Side-chain replacements in a minibinder against Virgibacillus YhcN/YlaJ

A loop phenylalanine, the only aromatic hydrocarbon side chain in a site rich in serines and lysines, marked the binding surface on the target, the sporulation lipoprotein YhcN/YlaJ from Virgibacillus. All structures and binding effects described here came from computation, and none from experiment.

Target sequence: MNSYQILFTLGIIFFLFGCNPNTDSDPSQNGQIDGVNFTNISTEASIDQSVSNSAKQSLSQHKEITNIYAVNTEGDLVIAIEVHHNERFKLAKIRKNLHKKMEKVFRDHKVQLSTDQKIVIETKRLEKQIQNRDISKKKLEKEVKHLIKLMNEQT

Starting 94-residue binder: SREELIEKYKDPDALREKVMEIVKKHDDLSEEKAEKVVDAFMEFRRKNVRKFEEPDDFMDKLFDRLRENFKLSPHFYAELFGMRDVIFYAGKRQ

Backbone model:
């Protein structure tokens, strides 16, 4: 009886934590540290996104952040973050500080970091295209350069 | 939880083992070279962690020291940076 109850209870907890109905095909690390939302791009993707995954994981302890999106090419890394509503008055400081730190970590990439919602939306779309194998390496390089151009025009 | 990890890594042997795991995960180093990296990490932290008020400033200087002596993967630095609060506060509260 006791082992039956323990197994049933553990099974329910495991199902609740293991359930990810809103993720189409992503192996999730959601909620690992303070509930910052991000999705690692699968190693099955046609384009290596390990640098983007490392960037997202490295920022997951920042309490100001609610969501992190990132894409990379061999030479560029674009990071887009969303922050809690009550942190919006600090956006410029958050952006500058995190950009500097990511540049120190990823010295082999040109790092771009944005809190602009248009950039967040576009970066999220690129993540999904990579995950779904809907974009070639050459097209991704072109899209990332376009995204960086947009980011620079907004400064 | 973060507080549970801070308590765990107050034990220097536990932290050393974790940093060794991270080095070996991301860098193809001899055992001897990996030991030297971990030694440098642990010694810098032991000597300096209480001199800093903020985790990020401590990690910047730690990374500068490691980069002076070793060529390591950006994934190693990224994973350590992700643990910055744990590394810092476990050392500060020890």
């Amino acid at each position: 009886m006791n082992s039956y109850q323990i197994l049933f209870t553990l099974g329910i907890i495991f199902f609740l934590f293991g359930c990810n109905p809103n993720t189409d095909s992503d192996p999730s690390q959601n909620g690992q540290i303070d509930g910052v939302n991000f999705t690692n791009i699968s190693t099955e993707a046609s384009i290596d996104q390990s640098v983007s995954n490392s960037a997202k994981q490295s920022l997951s302890q920042h309490k100001e952040i609610t969501n992190i999106y990132a894409v990379n090419t061999e030479g560029d890394l674009v990071i887009a973050i969303e922050v809690h509503h009550n942190e919006r008055f600090k956006l410029a400081k958050i952006r500058k500080n995190l950009h500097k730190k990511m540049e120190k970590v990823f010295r082999d990439h040109k790092v771009q970091l944005s809190t602009d919602q248009k950039i967040v939306i576009e970066t999220k779309r690129l993540e999904k295209q990579i995950q779904n194998r809907d974009i070639s390496k050459k097209k991704l390089e072109k899209e990332v350069k376009h995204l960086i151009k947009l980011m620079n025009e907004q400064t | 939880s973060r507080e549970e990890l801070i308590e765990k890594y107050k034990d220097p042997d536990a932290l050393r083992e974790k940093v060794m795991e991270i080095v070996k995960k991301h860098d193809d180093l001899s055992e001897e070279k990996a030991e030297k990296v971990v030694d440098a990490f642990m010694e810098f932290r032991r000597k300096n962690v209480r001199k800093f008020e903020e985790p990020d400033d401590f990690m910047d200087k730690l990374f500068d020291r490691l980069r002076e002596n070793f060529k390591l993967s950006p994934h190693f630095y990224a994973e350590l940076f992700g643990m910055r609060d744990v590394i810092f506060y476990a050392g500060k509260r020890q």

The binder engaged mainly through helices 4 and 5. On helix 4, Asp60 formed salt bridges with target Lys101 and Lys104. On helix 5, Pro74 and Ala78 lay against target Phe106, His75 hydrogen-bonded to target Ser54, and Phe81 sat among target Ser58, His62, Lys101, Met102 and Val105. Each variant was compared with its parent, the best design up to that point.

D85T reduced predicted binding. Binder Asp85, on helix 5, had only grazed target Gln61, yet the threonine variant could not be placed with confidence. So faint a contact did not explain the loss.

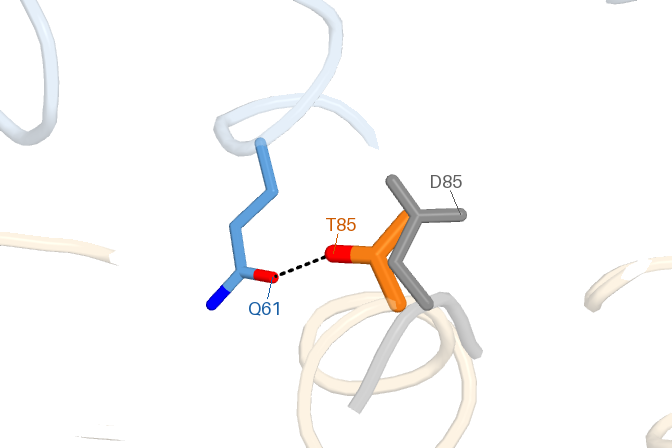
D85T beside target Gln61, with the old side chain gray, the new one orange and the target residue blue. Dashes in these pictures mark polar contacts in a single prediction; the text goes by what most predictions agree on, which may be fewer bonds.

With M83D, predicted affinity fell sharply. Binder Met83 also only brushed target Gln61, and again no reliable binding mode emerged. Aspartate is charged and a poor helix former, so it may have unsettled helix 5 itself.

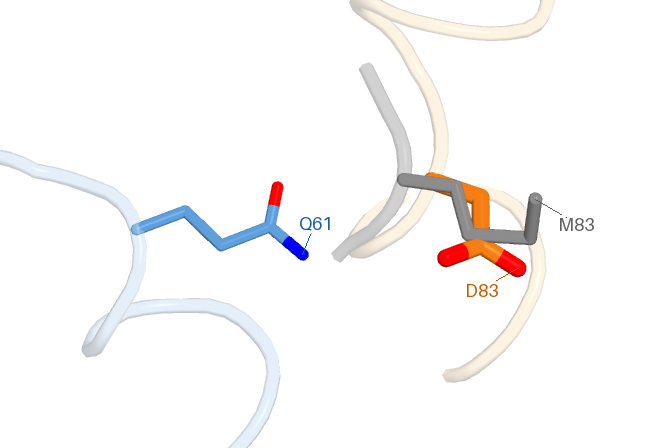
M83D beside target Gln61.

R67H with F81Y ranked better and became the parent. On helix 4, Arg67 had held its positive charge close to target Arg107, whereas histidine kept the packing and hydrogen-bonded to that arginine, probably easing the repulsion. Binder Tyr81 retained much of the phenylalanine's packing and added hydrogen bonds with target His62 and, through the backbone, Gln61. Binder Phe63 and Asp64 also engaged target Lys104 as Asp60 released it. Neither replacement could be credited alone.

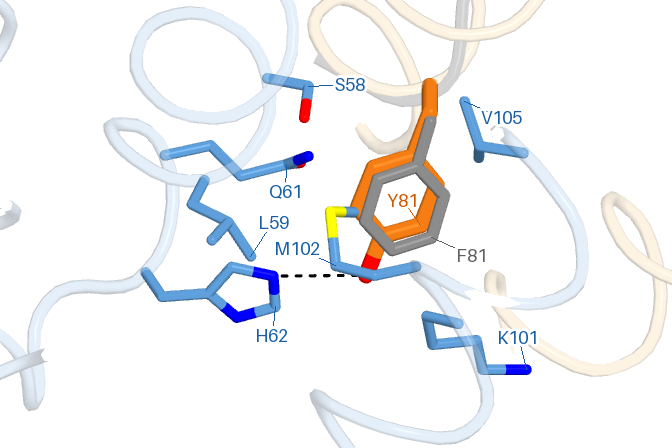
F81Y among target Ser58, Gln61, His62, Lys101, Met102 and Val105.

R84A left predicted binding essentially unchanged and was not kept. Alanine gave up the hydrogen bond from helix 5 to target Gln61, while binder Asp56 and Asp60 rearranged their salt bridges to the target lysines. The lost bond was apparently minor or compensated.

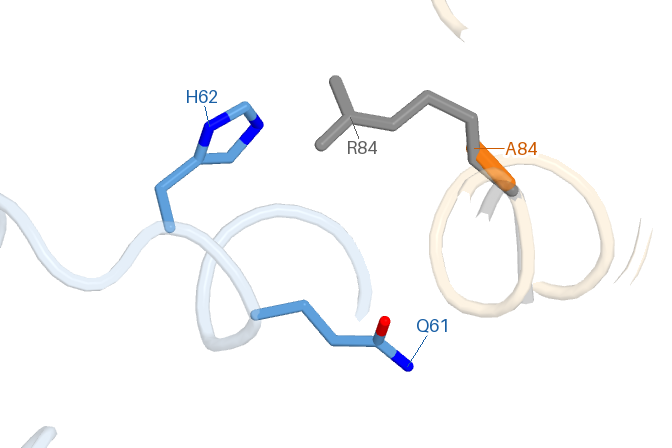
R84A near target Gln61 and His62.

The variant carrying D64S and Y81F was a far poorer predicted binder, with no dependable placement. It removed both the helix 4 carboxylate paired with target Lys104 and the tyrosine hydroxyl. The lost salt bridge was a plausible cause, though this pair did not isolate it.

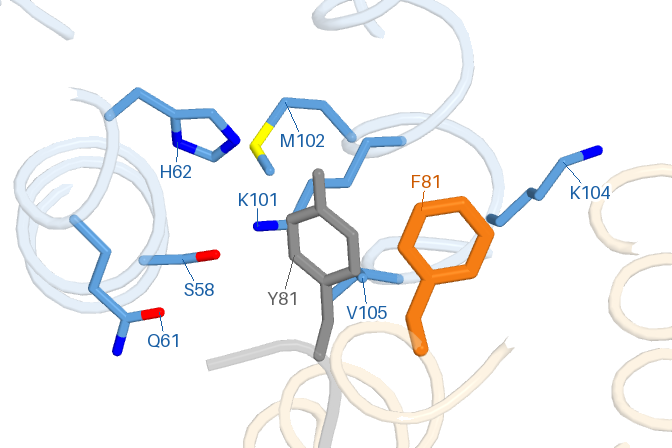
Y81F among target Ser58, His62, Lys101, Met102, Lys104 and Val105.

A78E ranked far worse. Binder Ala78 had rested against target Ser54, while glutamate reached target Ser58 and Val105 in a shifted pose. Despite a new hydrogen bond to Ser58, binder Asp56 and Asp60 lost their contacts with target Lys101. A long, charged side chain probably did not fit where the helices approached closely.

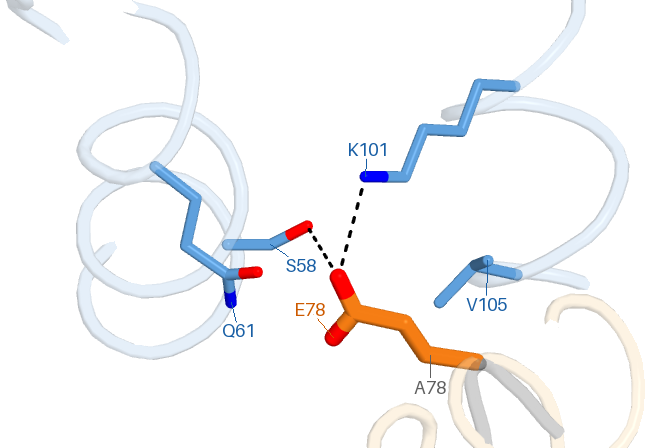
A78E near target Ser58, Gln61, Lys101 and Val105, with the old binder laid onto the new pose.

Predicted affinity held about level with Y81F and R84E, so the parent stayed. Binder Phe81 packed against target His62 and Val105 again, and Glu84 took over from Asp60 as the partner of target Lys101. Since phenylalanine was tolerated here, D64S looked the likelier cause of the earlier drop, although Glu84 could have masked a cost.

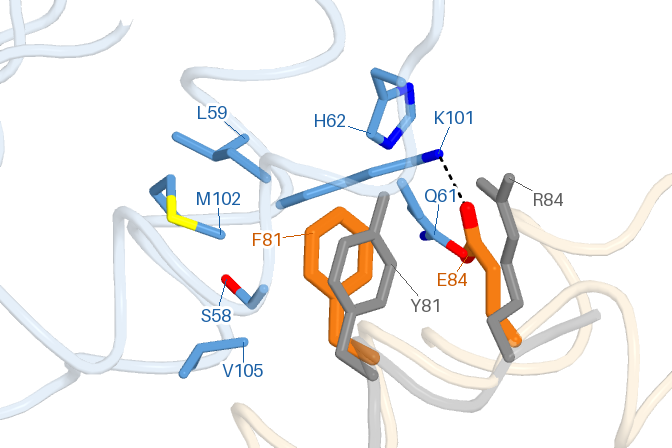
Y81F and R84E near target Ser58, Gln61, His62, Lys101, Met102 and Val105.

E68K with Y81V increased predicted affinity, and both were carried forward. Binder position 68, on helix 4, made no lasting target contact with either side chain. Val81 touched only target Ser58 and Lys101, but the pose moved: binder Asp56 paired with target Lys101, Asp60 switched to target Lys104, and Phe63 reached target Val105. The smaller residue may have let helix 4 seat better, though the charge reversal at 68 could also have contributed.

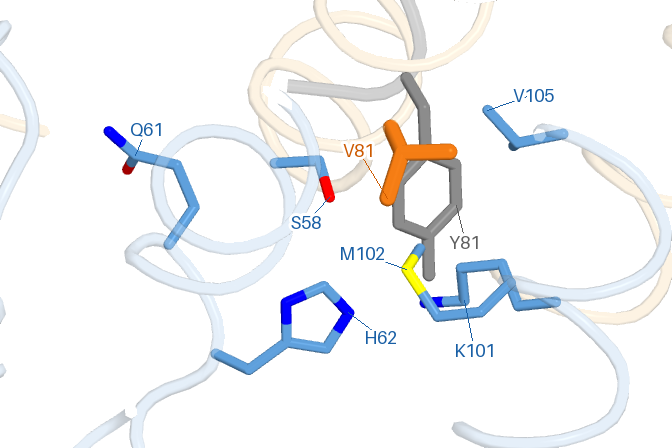
Y81V among target Ser58, Gln61, His62, Lys101, Met102 and Val105.

Combining P74W and V81L gave a poorer predicted binder. Both larger side chains reached further, tryptophan to target Val51 and Ser54 and leucine to target His62. However, the binder shifted, and its His75 lost packing with target Ser50 and Val51 and the hydrogen bond to Ser54. The tryptophan may have crowded out its neighbour.

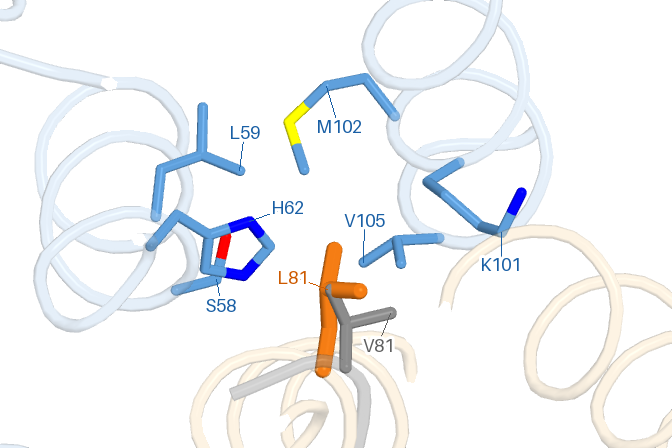
V81L among target Ser58, Leu59, His62, Lys101, Met102 and Val105.

D56R with H75Y greatly reduced predicted binding and left the complex ill defined. Arginine put a positive charge on helix 4 where aspartate had paired with target Lys101, and tyrosine replaced the histidine fitted against target Ser50, Val51 and Ser54. Repulsion, excess bulk or both could have been responsible.

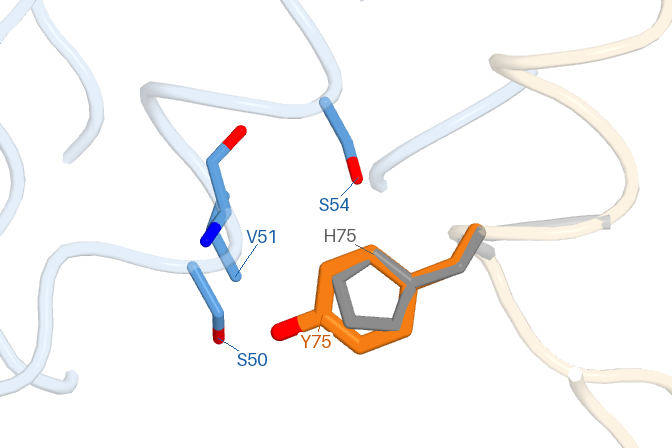
H75Y near target Ser50, Val51 and Ser54, with the variant laid onto the parent's pose.

D64Y alone made predicted affinity fall steeply, and no convincing pose was found. Tyrosine could not replace the salt bridge to target Lys104. As the serine-containing variant had also fared badly, binder position 64 appeared to need its negative charge.

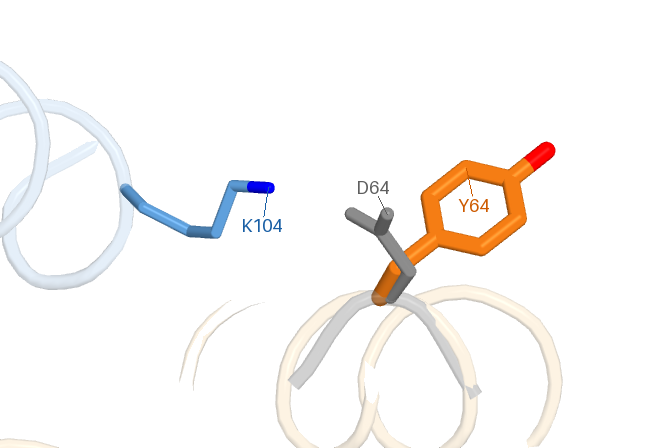
D64Y beside target Lys104, with the variant laid onto the parent's pose.

D56P ranked far worse, and its position on the target was uncertain. Proline removed the salt bridge to target Lys101 and, having no backbone amide hydrogen, may also have distorted helix 4. The two effects could not be separated.

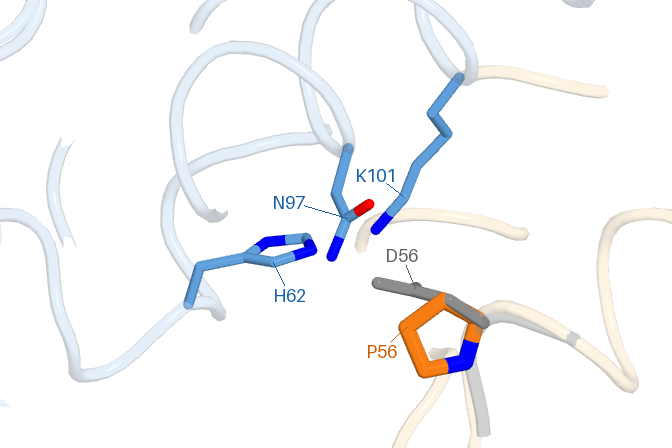
D56P near target His62, Asn97 and Lys101, with the variant laid onto the parent's pose.

R84W improved predicted binding and gave the new parent. Binder Arg84 had packed against and hydrogen-bonded to target His62, but also lay near the like charge of target Lys101. Tryptophan made no persistent target contact. Instead the pose shifted, bringing binder Met59 onto target Lys101 and Asp60 into a salt bridge with target Lys100, while Phe63 left target Val105. Relief of repulsion may have helped, but removing this arginine had brought no gain in an earlier parent, so the benefit probably depended on the newer pose or on tryptophan itself.

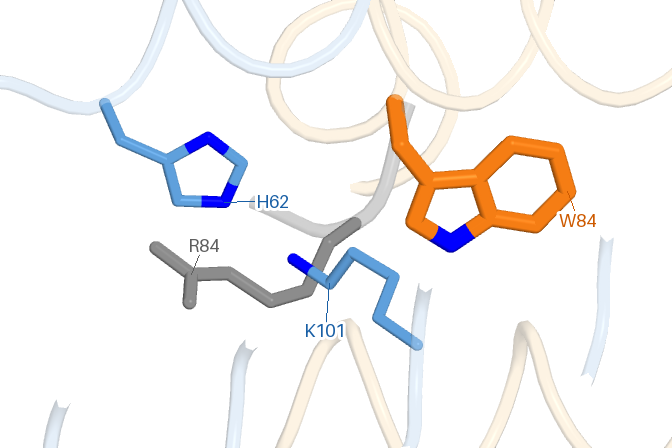
R84W near target His62 and Lys101.

Predicted affinity decreased sharply with Y77W and A78V, and the variant had no trustworthy pose. Binder Tyr77 had lain against target Val105, and Ala78 against target Ser54. Enlarging both probably overfilled this face of helix 5, in keeping with A78E, though neither was tested alone.

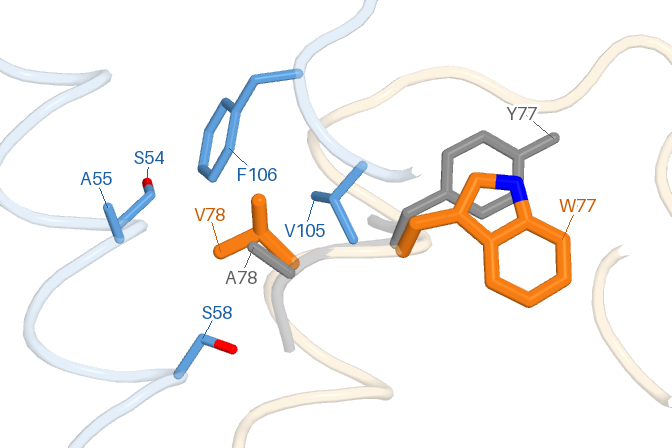
Y77W and A78V near target Ser54, Ala55, Ser58, Val105 and Phe106.

H67W with Y77M produced a much poorer predicted binder. Tryptophan still lay against target Arg107 but lost the histidine's hydrogen bonds to that residue and to the target Lys104 backbone. Methionine kept contact with target Val105, while binder Val81 lost target Lys101. The missing hydrogen bonds were a likely cost, although loss of the tyrosine ring may have mattered too.

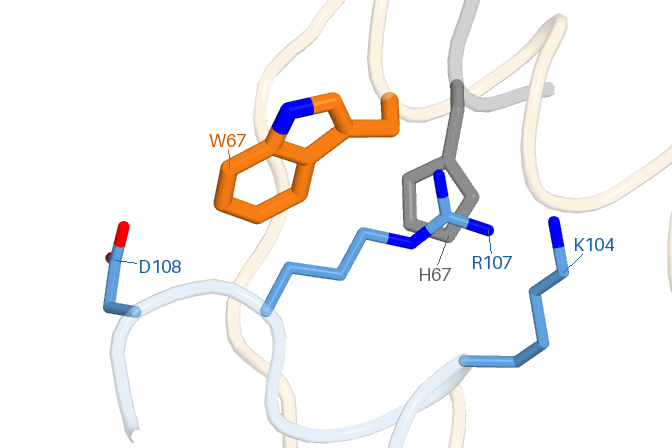
H67W near target Lys104, Arg107 and Asp108.

After H75I, predicted binding was greatly reduced. Isoleucine still touched target Ser54 but could not hydrogen-bond to it through its side chain, and no longer reached target Ser50 or Val51. A new salt bridge from binder Asp64 to target Arg107 did not compensate. This serine-rich patch seemed to prefer a compact polar ring.

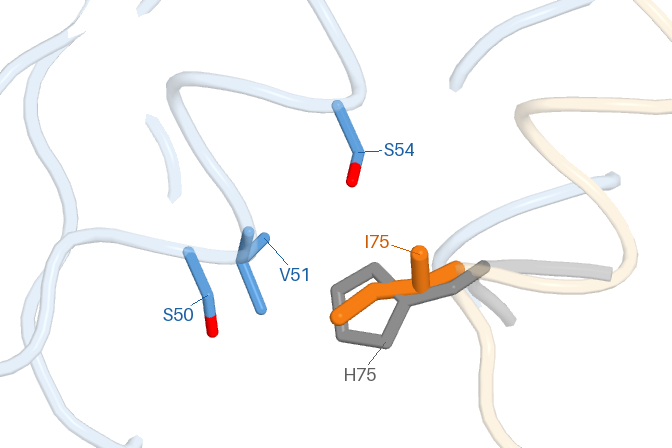
H75I near target Ser50, Val51 and Ser54.

The best design overall was the R84W variant, which differed from the start by R67H, E68K, F81V and R84W. It ranked far better than the starting binder, and its interface was predicted with confidence.

Final sequence: SREELIEKYKDPDALREKVMEIVKKHDDLSEEKAEKVVDAFMEFRRKNVRKFEEPDDFMDKLFDRLHKNFKLSPHFYAELVGMWDVIFYAGKRQ

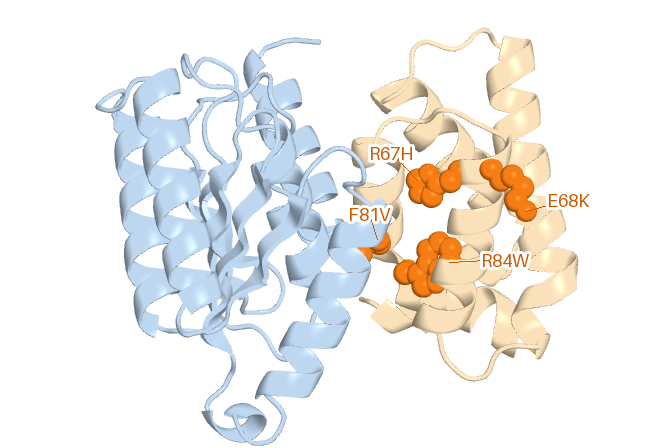
The final complex, with the target pale blue, the binder pale orange and side chains that differ from the start as orange spheres.

Against this target, the predictions favored an acidic helix 4, with binder Asp56, Asp60 and Asp64 meeting target Lys101, Lys100 and Lys104 respectively, and binder Met59 and Phe63 packing along the lysines. Beside target Arg107 they favored a hydrogen-bonding histidine at binder position 67, although that position was never changed alone. On helix 5 they favored His75 against target Ser50, Val51 and Ser54, Tyr77 against target Val105, and compact residues at 74, 78 and 81, with tryptophan preferred to arginine at 84 in the final setting. They disfavored losing the acids at 56 or 64, replacing His75, enlarging Ala78 and, for reasons the contacts left unclear, M83D and D85T.